# Mutating a minibinder against a Chloroflexota cyclase

The target is a cyclase from Chloroflexota.

Target sequence: MATQQHDDGPAVGGSISFSRVVDLSWPVHPGIPQWPGDPGVEFKTIAEIERDDYFLRRFAMSEHSGTHLSAPSGFLDGAPGHEAFSPNDLVRPAIVIDISTQAESHPDYALTMNDVLDWESDHGPVPHGCLALLRTGWQERWSNPLEYLGGASGDQLHFPGFGLDAAKVLFEGRNTGGLGTDTAGAEPGNDTGYSVSRMALGKRLIVLENLTNLDLLPPTGALLIIGLLRLEGSSGGPASVTALVP

Starting binder: MIEITLKEMREIVVDYLGFPPEFVDSIIESGFTEDVYKFISRLLNMYLKKVDGITEEVEIKLIDD

Co-folded model of the target and the binder:
Amino acid sequence: MATQQHDDGPAVGGSISFSRVVDLSWPVHPGIPQWPGDPGVEFKTIAEIERDDYFLRRFAMSEHSGTHLSAPSGFLDGAPGHEAFSPNDLVRPAIVIDISTQAESHPDYALTMNDVLDWESDHGPVPHGCLALLRTGWQERWSNPLEYLGGASGDQLHFPGFGLDAAKVLFEGRNTGGLGTDTAGAEPGNDTGYSVSRMALGKRLIVLENLTNLDLLPPTGALLIIGLLRLEGSSGGPASVTALVP
Amino acid sequence: MIEITLKEMREIVVDYLGFPPEFVDSIIESGFTEDVYKFISRLLNMYLKKVDGITEEVEIKLIDD
């Protein structure tokens, strides 16, 4: 008998206990890594305290700059933007799958379905509805965009990511709510088809990119709160991502 | 070496290990690459360790129903 899986009702009441709060987001500035061809971050001062008695800037940035959430409309014509995600979708338990050792030797490393089983051997089944966060170690490269993107040589980017079979285990086998990574893309940089992003967004699942501080999270037990900038008509948006750690 | 039919494999993975039937069907349809075979073999060994008390992983041969 199929379960009643579609529950859009109010969140069940409860309490959470945590001992730490971790910021998983990067500050935004003109020097942050950008996908090739995307516009850079710009700041324009509009008012200054000495001149105008208050400080104000206007900023411009790609919707996929810095720590951000991707929306289905970015890959699927006619699909929703930020409205695909309710507030309930933006508060979720998280796991951390660490491939930093593999990625150090193989910058194009793709998480495998067997890596997911290795994680489950240590920590139990991946929880239903969670976000699977991939710790690659690429956060250490953030201050050097060429190293972060792996692409001094033009057309090809190189960074680790989720493999498609691993994503199938997570999304279809374990019914996760989405994924996140400390790299510029959900899939490895050399996946020019965006295979994992397309699968996740086709299922209206969370995709978070350019996360940081994943080394400060436990493998399981954290709760993420995604503060999404809800831009009308967008392909996604900048996000401030906070982890509550028990 | 232990021989397990595709029907038995599906029952173990779905009923004991809790994977959705449609996921198992998707994996079968994608073909048994080396990674898929390893994944299924590991799942079946987890089951066998629990129910039969095996101490070492055994080679699994998937056979027709």
């Amino acid at each position: 008998m199929a379960t009643q899986q579609h529950d859009d009702g109010p969140a069940v009441g409860g309490s959470i206990s945590f001992s730490r709060v971790v910021d998983l987001s990067w500050p935004v500035h003109p020097g942050i890594p950008q996908w090739p061809g995307d516009p850079g971050v710009e700041f324009k001062t509009i008012a200054e305290i000495e001149r105008d008695d208050y400080f104000l800037r206007r900023f411009a940035m790609s919707e996929h700059s810095g720590t951000h959430l991707s929306a289905p409309s970015g890959f699927l014509d006619g699909a929703p933007g930020h409205e695909a995600f309710s507030p309930n979708d933006l508060v979720r338990p998280a796991i951390v799958i660490d491939i930093s050792t593999q990625a150090e030797s193989h910058p194009d490393y793709a998480l495998t379905m067997n890596d997911v089983l290795d994680w489950e051997s240590d920590h139990g089944p991946v929880p239903h509805g969670c976000l699977a966060l991939l710790r690659t170690g690429w956060q250490e490269r953030w201050s050097n965009p060429l190293e972060y993107l792996g692409g001094a040589s033009g057309d090809q980017l190189h960074f680790p990511g989720f493999g498609l079979d691993a994503a199938k285990v997570l999304f279809e086998g374990r019914n996760t709510g989405g994924l996140g990574t400390d790299t510029a893309g959900a899939e490895p940089g050399n996946d020019t088809g965006y295979s994992v992003s397309r699968m996740a967004l086709g299922k209206r699942l969370i995709v978070l990119e350019n996360l940081t501080n994943l080394d400060l999270l436990p493998p399981t037990g954290a709760l993420l709160i995604i503060g999404l900038l809800r831009l009308e008509g967008s392909s996604g948006g900048p996000a401030s991502v906070t982890a509550l750690v028990p | 070496m232990i021989e397990i039919t595709l029907k038995e494999m599906r029952e173990i993975v779905v009923d004991y290990l809790g994977f959705p039937p449609e996921f198992v069907d998707s994996i079968i349809e994608s073909g048994f690459t080396e990674d898929v075979y390893k994944f299924i073999s590991r799942l079946l060994n987890m089951y066998l360790k629990k129910v039969d008390g095996i101490t070492e992983e055994v080679e699994i041969k998937l056979i027709d129903d």

All structures and binding outcomes here come from prediction, and none has been measured.

## The helix faces and the loop at binder positions 19 and 20

Trial 1. Carrying L17->M/F23->D/D35->N/V36->I, the binder is predicted to bind far worse than the parent, here the starting design. In the parent, F23 rests against target K168, V169, E172 and G173, V36 meets target M113, D35 makes a backbone hydrogen bond to target N114, and L17 grazes target R174. The variant cannot be placed reliably. Swapping a ring for a carboxylate beside target E172 is a plausible cause, though the mutations are not separated.

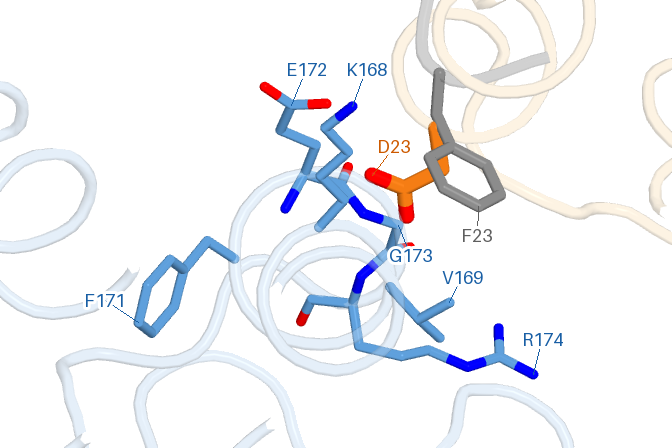
F23->D laid onto the parent's pose, with the old side chain gray, the new one orange, and target residues including K168, V169, E172 and G173 blue. Throughout, dashed lines are the polar contacts of just the one model drawn; the text follows the consensus of the predictions, so the two can differ.

Trial 2. Looking at F19->Y/K38->A today. Predicted call: reduces binding. Y19 keeps the ring's contact with target G173 and R174 and adds a hydrogen bond to R174, but A38 no longer reaches target N114. Binder D35 and F39 also lose their backbone bonds to N114, while T33 and D35 gain bonds to target D165 and M113, respectively. The losses around N114 may outweigh the gains.

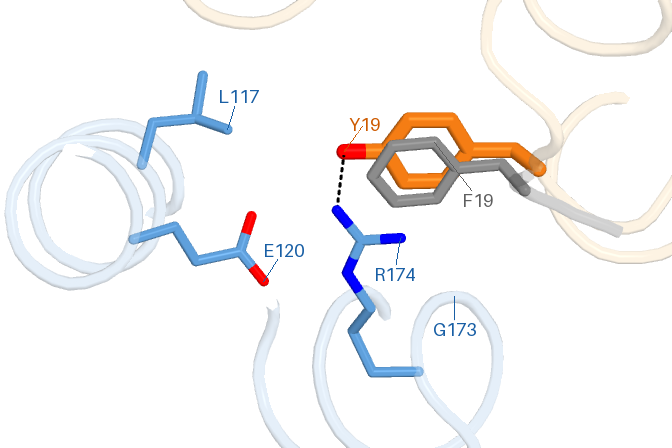
F19->Y beside target L117, E120, G173 and R174.

Trial 3. With I27->P/V36->P, the binder is expected to bind far less tightly. Parent V36 sits against target M113, which I27 only brushes, and the variant has no dependable pose. Both positions are helical. Proline lacks the amide hydrogen that a helix uses, so the damage probably involves the binder's own fold.

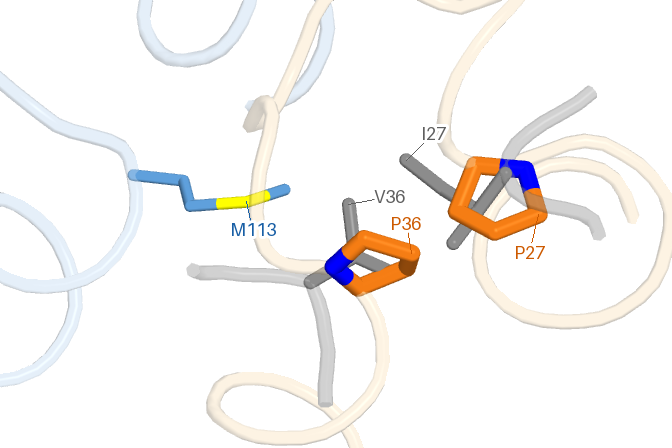
V36->P and I27->P laid onto the parent's pose near target M113.

Trial 4. Carrying F23->L/F39->Y, the binder is modelled as much weaker than the parent. L23 still touches target K168 and E172 but gives up V169 and G173. Y39 retains the packing against target M113, L117 and V169 but loses the backbone bond to N114. Binder F19, P20 and V36 also shed contacts, although S26 gains a hydrogen bond to target K168. Leucine may cover too little surface, and the added hydroxyl may suit the nonpolar patch poorly.

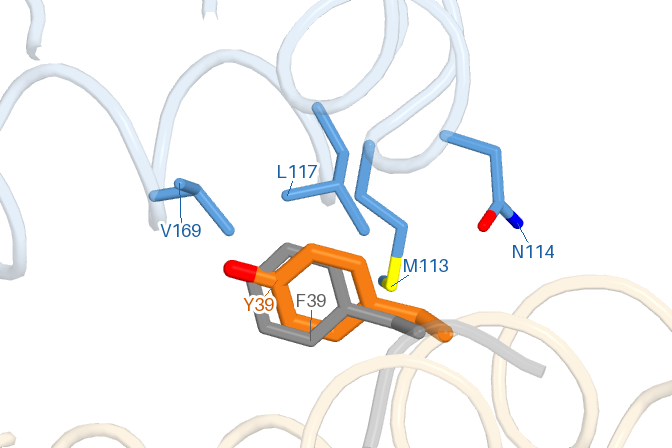
F39->Y among target M113, N114, L117 and V169.

Trial 5. Looking at P20->K/F23->D today. Predicted call: greatly reduces binding. Parent P20 and F23 both lie against target G173, and no trustworthy complex emerges without them. Glycine leaves backbone exposed for a ring to cover, a job that the short, charged aspartate probably cannot do.

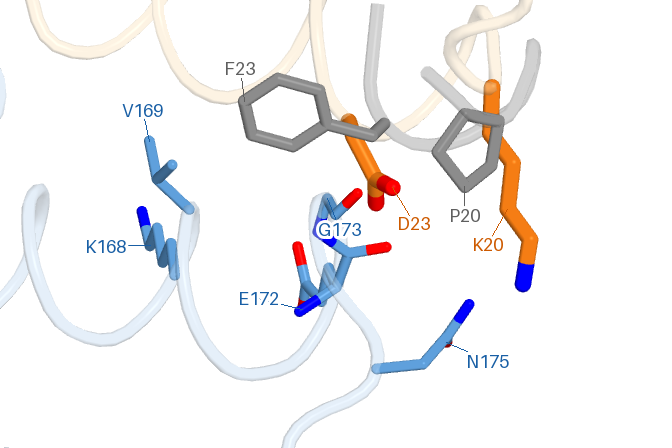
F23->D and P20->K with target K168, V169, E172, G173 and N175.

Trial 6. With P20->R/F23->L/F39->K/R42->E, binding is expected to be far weaker. Parent R42 hydrogen-bonds to target N114, leans on L117 and forms a salt bridge with D118. The variant's placement is uncertain, but E42 would face a like charge, and K39 would bring a charge onto the hydrophobic patch that F39 covers.

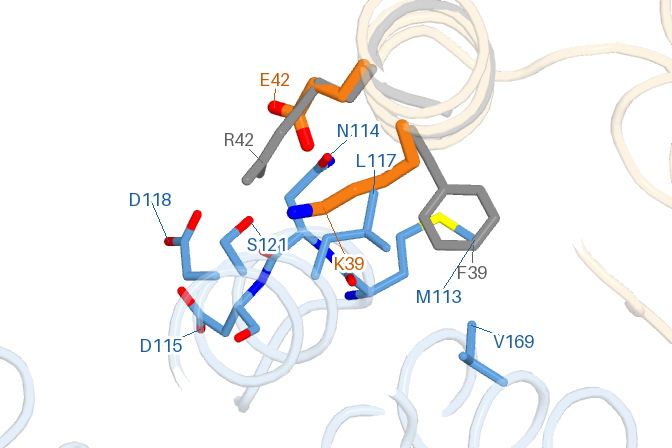
F39->K and R42->E laid onto the parent's pose near target M113, N114, L117, D118 and V169.

Trial 7. Carrying F19->M/F39->L, the binder is predicted to fall far below the parent. The rings being replaced cover target G173 and R174 (F19) and target M113, L117 and V169 (F39), and the variant finds no convincing pose. Both replacements are nonpolar, which suggests that size or flatness matters at one or both positions.

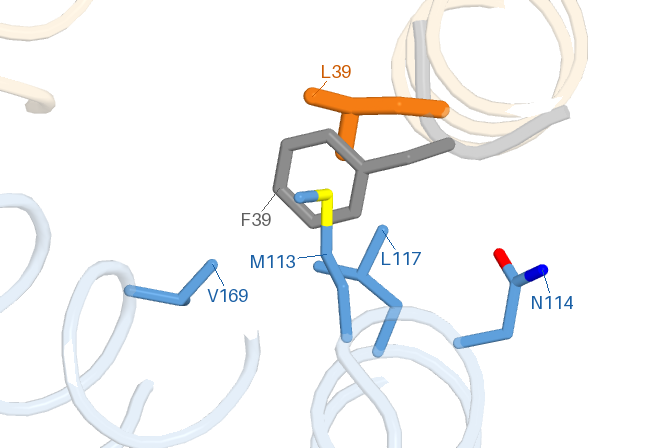
F39->L facing target M113, N114, L117 and V169.

Trial 8. Looking at F19->W/P20->N/K38->Q/R42->L today. Predicted call: reduces binding. The loop gains contacts: W19 extends to target L117 and V169, and N20 hydrogen-bonds to the target backbone at E172 and G173. However, Q38 lets go of target N114, and L42 keeps only packing, without the hydrogen bonds to target N114 or the salt bridge to D118. A better-connected loop apparently cannot repay those losses on the third helix.

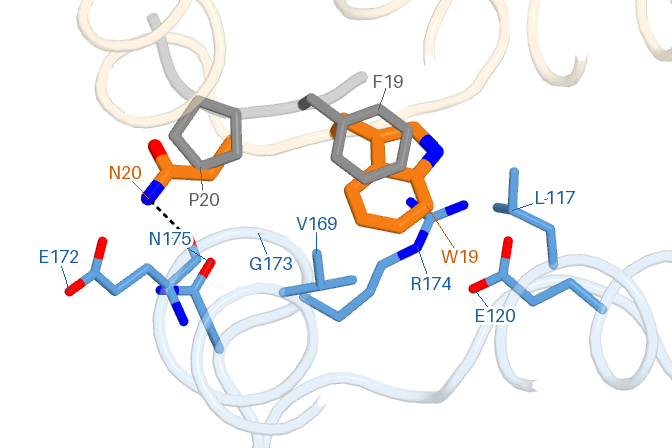
F19->W and P20->N near target L117, V169, E172, G173 and R174.

Trial 9. With L17->S/F19->Q/F23->M/K38->S, the binder is expected to bind much less tightly. Q19 and S38 trade packing for hydrogen bonds to target R174 and N114, respectively. M23 loses target K168, and S17 makes no lasting contact. Polar groups must shed water to pair up, so the new bonds probably return less than the lost packing provides.

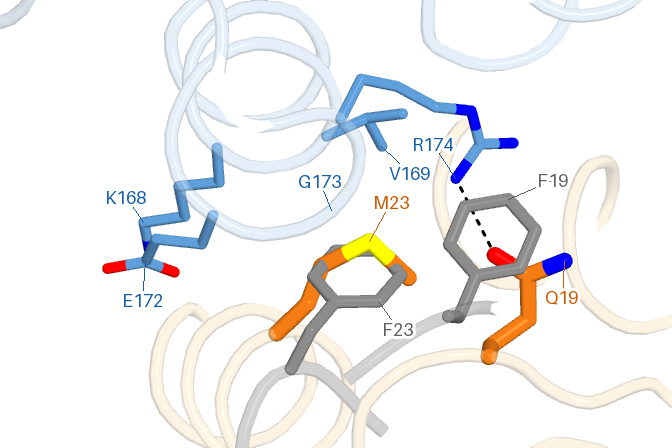
F23->M and F19->Q with target K168, V169, E172, G173 and R174.

Trial 10. Carrying F39->R/R42->Y, the binder is computed to bind far worse than the parent. There is no reliable pose to inspect. R39 would put a charge where phenylalanine covers target M113, L117 and V169, and Y42 cannot replace the salt bridge to target D118. Either could be responsible.

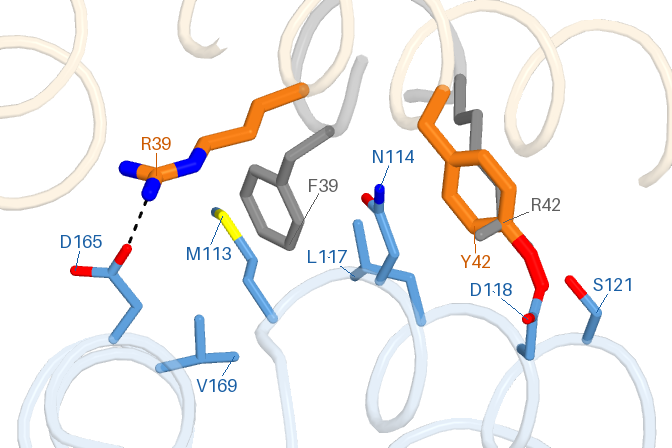
R42->Y and F39->R near target M113, N114, L117, D118 and V169.

Trial 11. Looking at F19->Y/V36->A today. Predicted call: enhances binding, and this variant replaces the starting design as parent. Y19 again adds a hydrogen bond to target R174. A36 still touches target M113, now joined by binder F23 and I27, and S26 bonds to target E172, although F39 loses its backbone bond to target N114. The smaller alanine may let the second helix settle closer. Since Y19 also appears in the weaker trial 2, the accompanying mutation seems to matter.

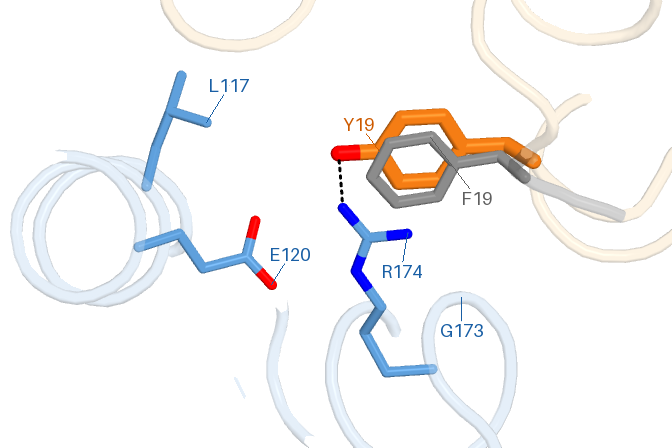
F19->Y with target L117, E120, G173 and R174.

Trial 12. With Y19->W/F39->Y/L43->A/M46->K, the binder is expected to bind far less tightly than the new parent. W19 only skims target G173 and R174, losing the hydrogen bond. A43 falls short of target L117, and K46, like the methionine, hardly reaches it. Y39 keeps its hydrophobic neighbors, as in trial 4. Thinner packing at both the loop and the third helix could explain the drop.

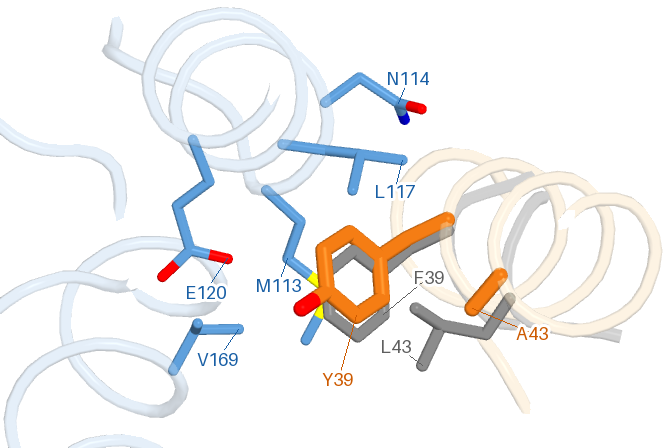
F39->Y and L43->A beside target M113, N114, L117, E120 and V169.

## The interface rim and the binder's outer surface

Trial 13. Carrying D15->N/T33->S/K38->R/E56->K, the binder is predicted to bind much like the parent, which stays. S33 preserves the threonine's hydrogen bond to target D165, and R38 lies along target N114 as the lysine does. Binder positions 15 and 56 make no steady contact before or after. The swaps at the interface conserve their chemistry, which likely explains the tolerance.

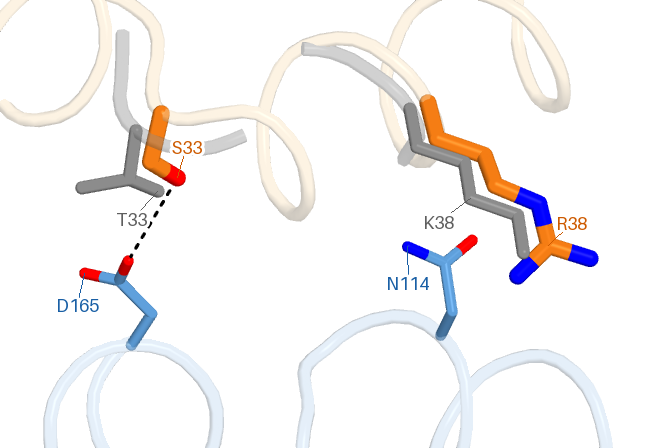
T33->S and K38->R with target N114 and D165.

Trial 14. Looking at K7->S/D15->N/L17->H/P20->Q today. Predicted call: enhances binding, so these mutations all join the parent. Where P20 simply rests on target G173, Q20 forms a backbone-to-backbone hydrogen bond with it and contacts target E172 and N175. The backbones of binder H17, previously out of contact, and G18 now bond to target R174, while Y19 moves its hydrogen bond to target E120. Binder F23 releases target M113, and S26 loses its bond to target E172.

Replacing proline frees a backbone amide, which may help the loop pair with the target. That alone does not guarantee a gain, since N20 makes the same kind of bond in the weaker trial 8. S7 and N15 stay off the target, and no mutation is isolated.

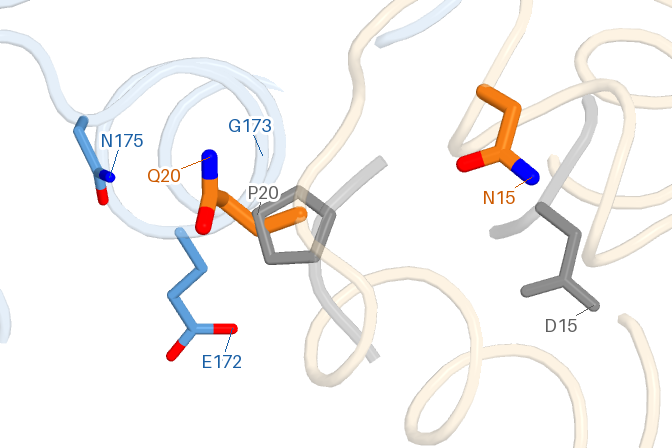
P20->Q and D15->N, shown with target E172, G173 and N175.

Trial 15. With L6->D/E11->K/S41->T/I54->Y, the binder is expected to bind about as tightly, and the parent is retained. None of these positions holds a steady target contact in either form, which probably explains why even a charge reversal makes little difference.

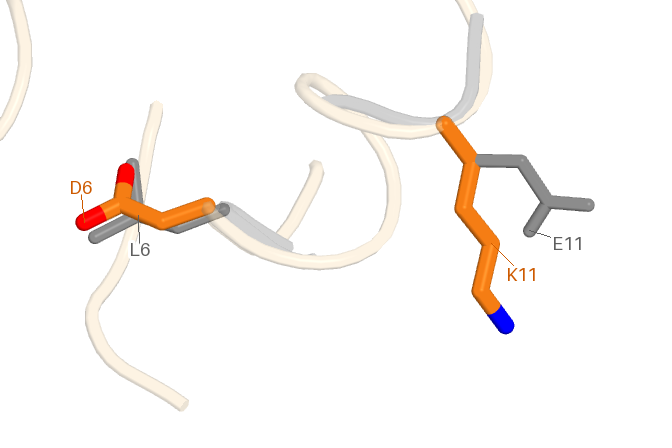
L6->D and E11->K, with no target residue near enough to draw.

## The whole interface

The best design comes from trial 14 and carries K7->S/D15->N/L17->H/F19->Y/P20->Q/V36->A. It is predicted to bind far better than the start, with a confidently modelled interface.

Final binder: MIEITLSEMREIVVNYHGYQPEFVDSIIESGFTEDAYKFISRLLNMYLKKVDGITEEVEIKLIDD

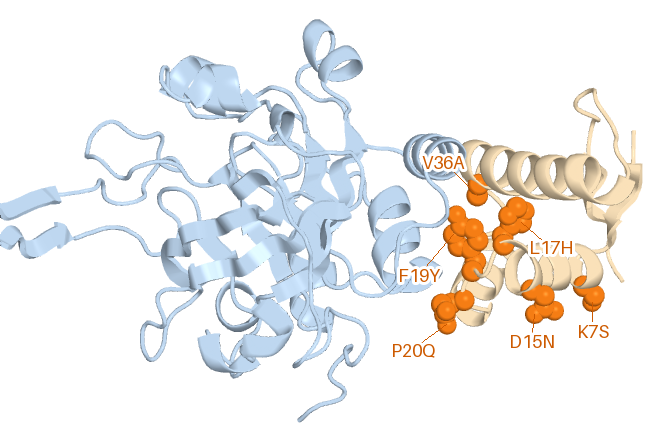
The final complex, with the target pale blue, the binder pale orange and side chains that differ from the start as orange spheres.

The predictions favor phenylalanine at binder position 23, over target K168, V169, E172 and G173, and at position 39, over target M113, L117 and V169. Around these rings they favor a small A36 against target M113 and nonpolar L43 and M46 against target L117. Binder R42 supplies the polar anchor to target N114 and D118, supported by a long lysine or arginine at position 38. In the loop, the preferred combination is Y19 with Q20, leaving backbone groups available to pair with target G173 and R174.

Because the mutations come in groups, these preferences remain inferences. The predictions argue against charged or smaller side chains at binder positions 23 and 39, tyrosine at 39, loss of R42, shortening at 38 or 43, and proline within the contacting helices. Positions away from the target appear much freer to vary.